# Mutating a minibinder against an acyl-CoA thioester hydrolase

The target, an acyl-CoA thioester hydrolase from Pseudomonadota: MTDRPTREDYRWQLDIPTRWMDCDAYGHVNNAIYYAMMDQVVTVYILQAGVIAMGTSPSIGLCVSSACEFHRSIDFPQIVDARLRAGRVGGKSVRYEIGLFTPDEDAPAATGHFVHVYVDRQTRRPVELTAEQRAALSSIAIS

The starting minibinder, 67 residues long: MKFTKEQIERLLALAQAFAEDDGDPDEEALREALEIVEENGGDADQAIEVLEKLAENFEEFRELFEQ

Predicted starting complex, target first:
């Protein structure tokens, strides 16, 4: 069994309450919702840290790759401890790495990633990350 | 990175779609190029570079075939 990241391997955290509407009849959160939770922690961070700004930033992140490994169920009414780090920060791209944790276990319920390519808001062509974007990303990067 | 002949042909088509100027760049082209590049050990920056370089050379390719 491959070692999985722990909470301490991540640099940022967001609490995401589960919703009954996202569950099957047994209270298990549907697997598709795991991607929504991962997207939420990434999006909240990059907005709060100023990597992008809704409607106004000169560049935006275009998600070009995503993956999620489902290790165990997440159950209503748990509050998900969604953890984020930046893996590789390239010239025009960032790999965001996410762990979804629940209060009852130390091991993650899911691990995954999103790769964003940063593009000009108007032309949609790939653009270099700015120094300011790099600074915001470095605060959650793995060293 | 080494690409198969099929992958090269596909990357050329994706670069054409990526270079078209009649709207937003084809987001699907970038995603598919990344899949091909990752299969061959590359990353997203390298996928962008491949598409941009192939797109830059389309004019040379067209001129060669249109003669």
């Amino acid at each position: 069994m491959t070692d999985r990241p722990t909470r301490e391997d991540y640099r940022w955290q967001l609490d995401i309450p589960t919703r009954w509407m996202d569950c099957d009849a047994y209270g298990h959160v549907n697997n598709a919702i795991y991607y929504a939770m991962m997207d939420q922690v990434v999006t909240v961070y990059i907005l709060q840290a100023g990597v992008i700004a809704m409607g106004t930033s000169p560049s935006i992140g275009l998600c070009v790759s995503s993956a999620c490994e489902f290790h165990r169920s997440i159950d209503f009414p748990q509050i998900v401890d969604a953890r984020l780090r930046a893996g590789r920060v390239g010239g025009k791209s960032v790999r965001y790495e996410i762990g979804l944790f629940t209060p009852d276990e130390d091991a993650p319920a899911a691990t995954g990633h999103f790769v964003h390519v940063y593009v000009d808001r108007q032309t949609r062509r790939p653009v270099e990350l700015t120094a300011e974007q790099r600074a915001a990303l470095s605060s959650i990067a793995i060293s | 990175m080494k690409f198969t002949k099929e992958q090269i042909e596909r990357l050329l088509a994706l670069a054409q779609a990526f270079a078209e100027d009649d709207g937003d760049p084809d987001e699907e082209a970038l995603r598919e190029a990344l899949e091909i590049v990752e299969e061959n050990g590359g990353d997203a920056d390298q996928a962008i570079e491949v598409l941009e370089k192939l797109a830059e050379n389309f004019e040379e390719f067209r001129e060669l075939f249109e003669q």

The target site combines a largely nonpolar strand surface, including Leu62, Val64, Val115, Val117 and Val119, with two loops. One runs from Gly90 to Lys92, flanked by Arg88 and Ser93; the other carries Thr123, Arg124, Arg125 and Pro126.

All structures and outcomes here are computed, and none has been checked by experiment. Each mutant is compared with the parent sequence, the best design so far, and its mutations carry forward only if it improves on that parent.

## Aspartate 45 to serine

What does serine do at this helix 3 position? Computed binding goes down sharply. Binder Asp45 hydrogen-bonds to the target backbone at Gly91, Lys92 and Ser93, and to the Ser93 side chain. The mutant cannot be placed reliably, probably because a short, neutral serine cannot replace a carboxylate in this loop.

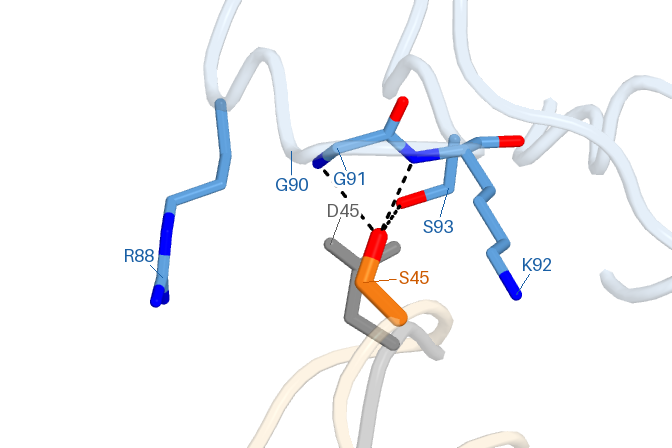
Aspartate 45 (gray) to serine (orange), with target Arg88 and Gly90 to Ser93 in blue. Here and below, any dashes link polar atoms that lie close in one sampled model; some don't hold up in repeat predictions, and the text doesn't count them.

## Aspartate 45 to glutamate, isoleucine 48 to leucine

How do two conservative mutations in helix 3 fare? Predicted affinity is far lower, and the binding mode becomes uncertain. Glutamate may overreach the loop that holds aspartate, while leucine reshapes a side chain resting against target Lys92, Val117 and Pro126. Either could be responsible.

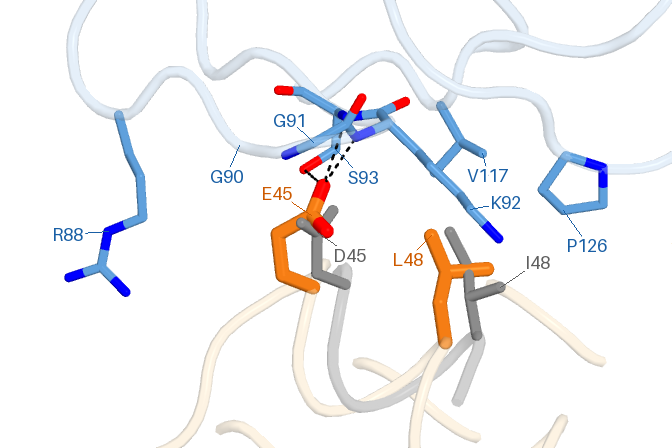
Aspartate 45 to glutamate and isoleucine 48 to leucine, with target Gly90 to Ser93, Val117 and Pro126.

## Glutamate 38 to phenylalanine

What follows from an aromatic ring here in helix 2? The mutant is inferior by the score. Both side chains merely graze target Ser65, so the contacts do not explain the loss.

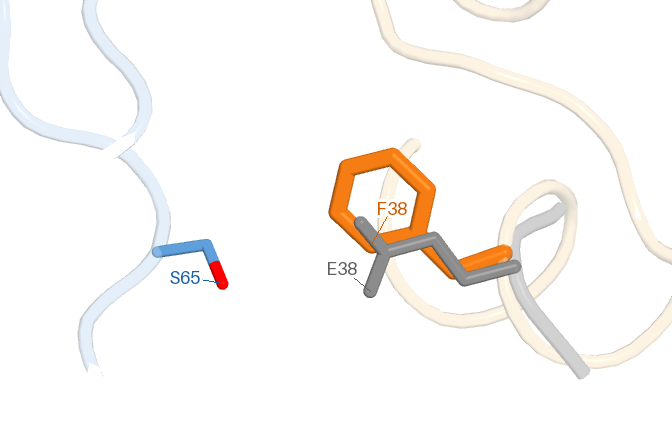
Glutamate 38 to phenylalanine, with target Ser65.

## Phenylalanine 18 to methionine

What if this helix 1 ring becomes a flexible chain? The mutation is predicted to weaken binding. Binder Phe18 lies against target Pro126, whereas methionine finds no lasting partner. Aromatic faces often pair well with proline, which may be what is lost.

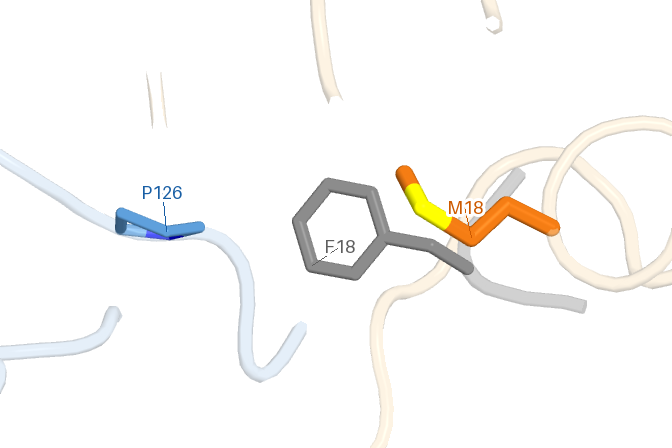
Phenylalanine 18 to methionine, with target Pro126.

## Phenylalanine 18 to leucine

How does branched leucine compare with the parent's ring? Computed binding goes down. Leucine also gives up the contact with target Pro126, suggesting that hydrophobicity without the ring's reach and shape is insufficient.

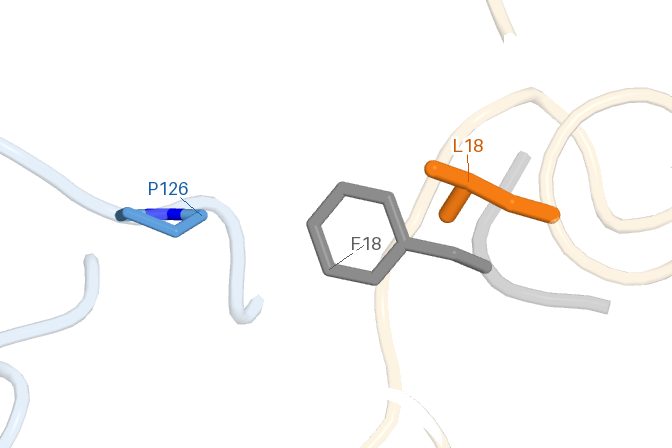
Phenylalanine 18 to leucine, with target Pro126.

## Glutamate 52 to lysine

What does reversing this helix 3 charge do? Predicted affinity is lower. A salt bridge to target Lys92 gives way to neighbouring positive charges, which presumably repel. Binder Pro25 also loses contact with target Arg125.

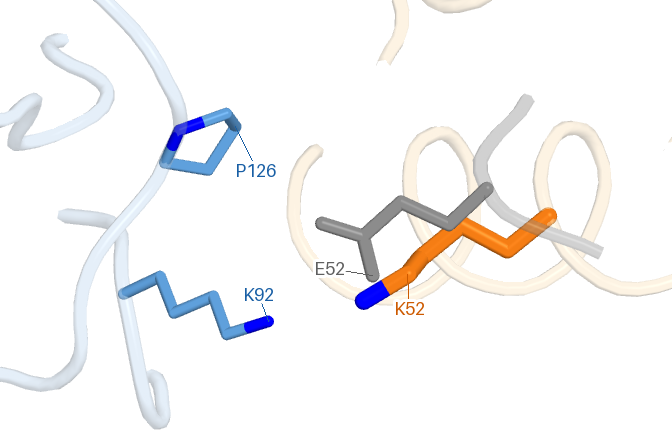
Glutamate 52 to lysine, with target Lys92 and Pro126.

## Aspartate 21 to asparagine, aspartate 26 to isoleucine

What happens when a loop and the adjoining helix 2 each shed an acid? The mutant is predicted to bind more tightly and becomes the parent sequence.

Neither aspartate engaged the target consistently. Now Asn21 makes a backbone hydrogen bond to target Arg125, and Ile26 lies against target Arg124 and Arg125, plausibly along their nonpolar stems. Binder Pro25 leaves those arginines, but binder Asp22 gains contact with target Thr123 and a salt bridge to Arg125, while binder Gly23 hydrogen-bonds with Thr123, backbone to backbone. Neither mutation can be credited alone.

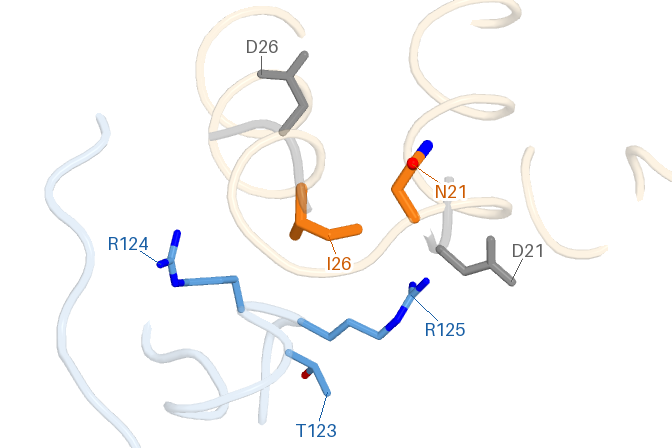
Aspartate 21 to asparagine and aspartate 26 to isoleucine, with target Thr123, Arg124 and Arg125.

## Aspartate 22 to glutamate, glutamate 52 to arginine

How does a longer loop acid combine with a positive charge in helix 3? The pair is inferior by the score. Glu22 still touches target Thr123 but lacks the salt bridge to Arg125, and Arg52 loses the one to target Lys92. A new backbone hydrogen bond from binder Ala19 to target Arg125 apparently does not compensate.

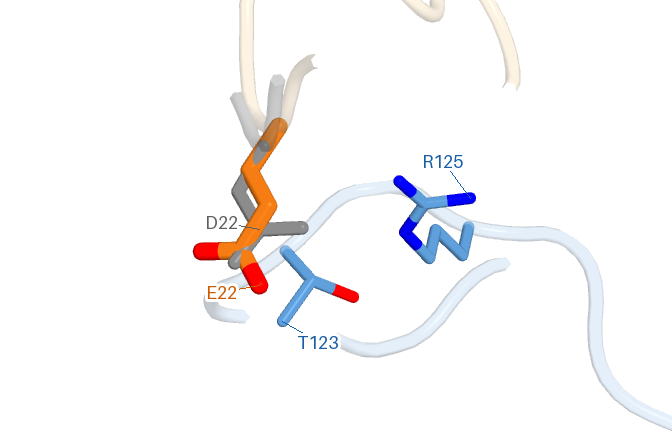
Aspartate 22 to glutamate, with target Thr123 and Arg125.

## Phenylalanine 18 to tyrosine, alanine 44 to phenylalanine

What comes of enlarging residues in helices 1 and 3 together? Computed binding goes down steeply, leaving no dependable model of the complex. Binder Ala44 sits just within reach of target Ser93, Val115 and Val117, where a ring may not fit. Tyrosine's hydroxyl could also disturb the fit beside target Arg125 and Pro126.

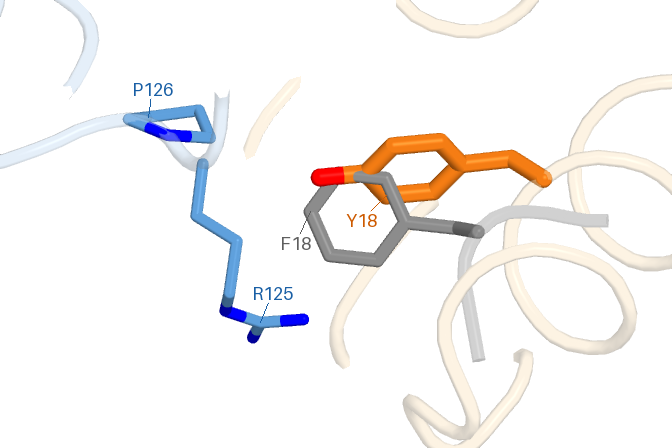
Phenylalanine 18 to tyrosine, with target Arg125 and Pro126.

## Leucine 30 to tyrosine

How does tyrosine fare midway along helix 2? The mutant is predicted to bind much more weakly. In this parent, Leu30 contacts target Pro126; tyrosine also reaches target Leu62, Val64, Val117 and Val119. Broader contact need not mean better fit, and a hydroxyl may be costly to bury on this nonpolar surface.

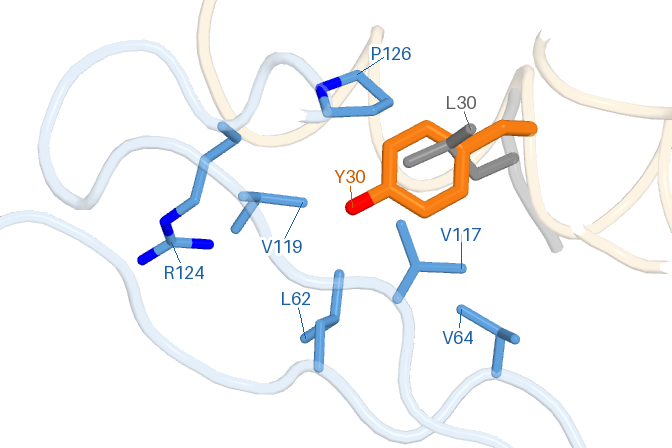
Leucine 30 to tyrosine, with target Leu62, Val64, Val117, Val119 and Pro126.

## Leucine 34 to phenylalanine

What does a ring do one turn farther along? This mutation is predicted to strengthen binding and joins the parent sequence. Phe34 keeps leucine's contact with target Val64 and extends to Ser65 and Val115, while binder Leu30 picks up target Leu62. The larger nonpolar side chain probably covers the strands more fully.

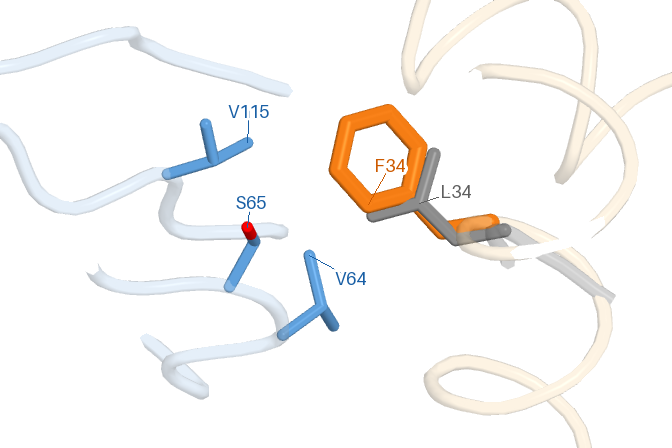
Leucine 34 to phenylalanine, with target Val64, Ser65 and Val115.

## Aspartate 24 to leucine, isoleucine 26 to asparagine

What if polar and nonpolar character trade places early in helix 2? Predicted affinity is much lower. Leu24 cannot keep aspartate's salt bridge to target Arg124, and Asn26 only brushes target Arg125. Binder residues 21 to 23 also lose contacts, suggesting that the whole segment loosens.

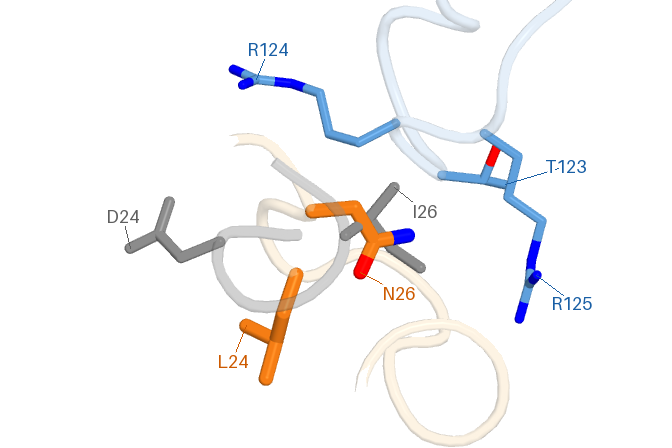
Aspartate 24 to leucine and isoleucine 26 to asparagine, with target Thr123, Arg124 and Arg125.

## Glycine 23 to asparagine, aspartate 45 to leucine

What results from an amide in the loop and a hydrophobe in helix 3? The mutant is far inferior by the score, and its position on the target is unresolved. Leucine's side chain cannot reproduce aspartate's hydrogen bonds to target Gly91 through Ser93, a likely cause. Replacing Gly23 may also disrupt its backbone bond to target Thr123.

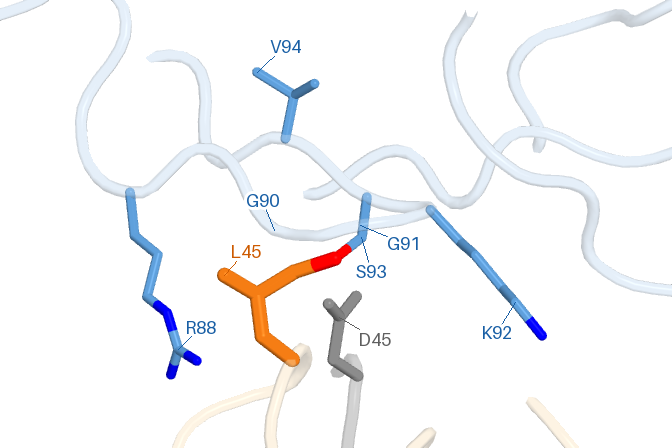
Aspartate 45 to leucine, with target Arg88 and Gly90 to Val94.

## Leucine 30 to tyrosine, alongside Phe34

How does this mutation behave now that the binder carries Phe34? Computed binding again goes down sharply. Tyrosine keeps target Pro126 and trades Leu62 for Val64, Val117 and Val119, while binder Glu27 no longer rests against target Arg124. Excess bulk or polarity could explain the result in both parents.

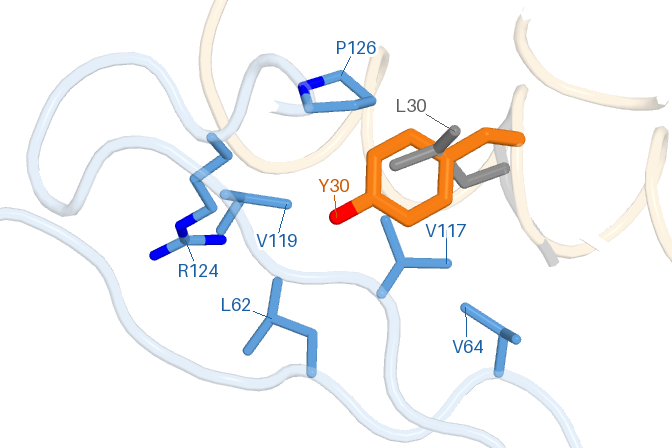
Leucine 30 to tyrosine, with target Leu62, Val64, Val117, Val119, Arg124 and Pro126.

## Isoleucine 26 to glutamate, alanine 44 to serine

What do polar replacements in helices 2 and 3 bring? Together they are predicted to weaken binding greatly. Ser44 gains a hydrogen bond to target Ser93, but Glu26, despite its complementary charge, only skims the target arginines that isoleucine lay against. Binder Asn21 and Asp22 lose their links to that loop too.

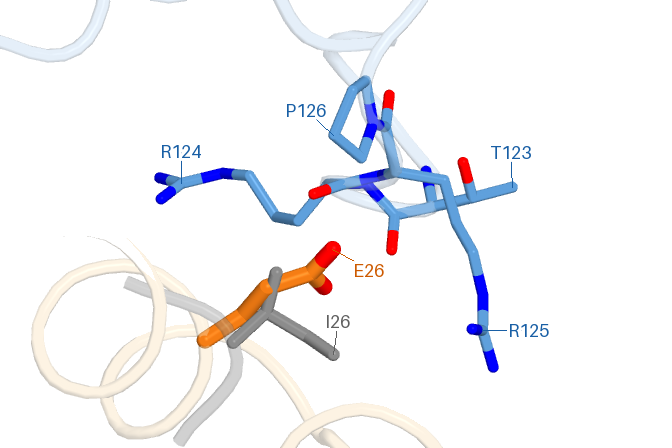
Isoleucine 26 to glutamate, with target Thr123 to Pro126.

## Glycine 23 to tryptophan, isoleucine 26 to glutamine

How does a bulky loop residue pair with an amide in helix 2? Predicted affinity is lower. Trp23 meets target Arg124 but lacks glycine's backbone bond to Thr123, and Gln26 retains only target Arg125. Binder Asn21 and Asp22 again lose contacts, which may outweigh what tryptophan adds.

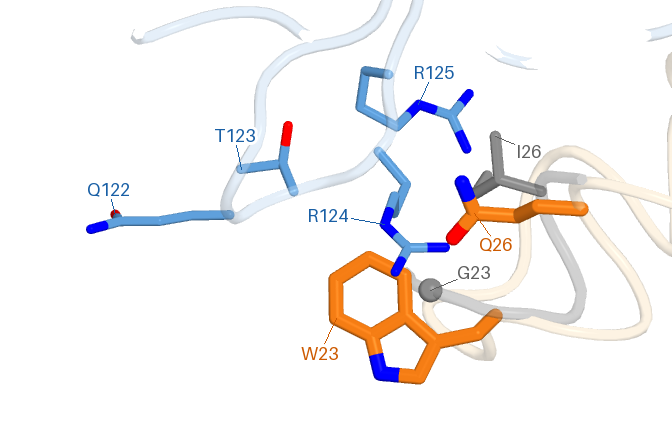
Glycine 23 to tryptophan and isoleucine 26 to glutamine, with target Gln122 to Arg125.

## The final design and what the target favors

The best design carries aspartate 21 to asparagine, aspartate 26 to isoleucine and leucine 34 to phenylalanine. It is far superior to the start by the score, and its interface is modelled with confidence.

Its sequence: MKFTKEQIERLLALAQAFAENDGDPIEEALREAFEIVEENGGDADQAIEVLEKLAENFEEFRELFEQ

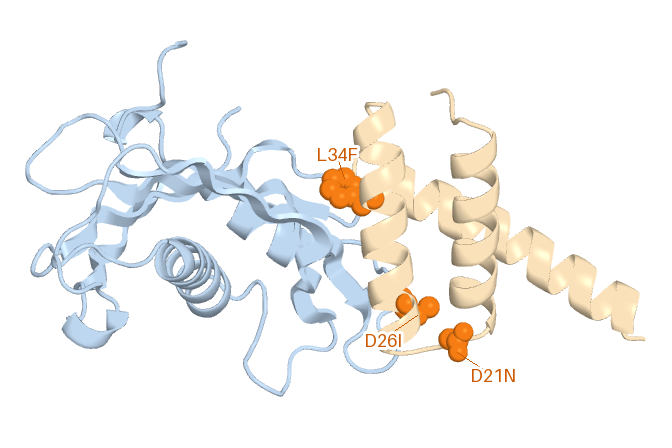
The final complex, with the target pale blue, the binder pale orange and side chains that differ from the start as orange spheres.

The predictions favor aspartate at binder position 45, hydrogen-bonded to target Gly91 through Ser93. Every mutant replacing it fares far worse, although only serine is tested alone. They also favor nonpolar side chains that fit: Phe18 against target Pro126, Phe34 over the strands, and Leu30 and Ile48 nearby.

Around this core, binder acids at 22, 24, 27, 43 and 52 pair with the target's arginines and lysine. Position 26 appears to prefer a hydrophobe despite its charged neighbours, with binder Asn21 and Gly23 supplying backbone hydrogen bonds, though these positions change only in double mutants.

The predictions argue against positive charge at 52, methionine or leucine at 18, tyrosine at 30, phenylalanine at 38, and changes that loosen binder residues 21 to 26 from the target's arginine-bearing loop.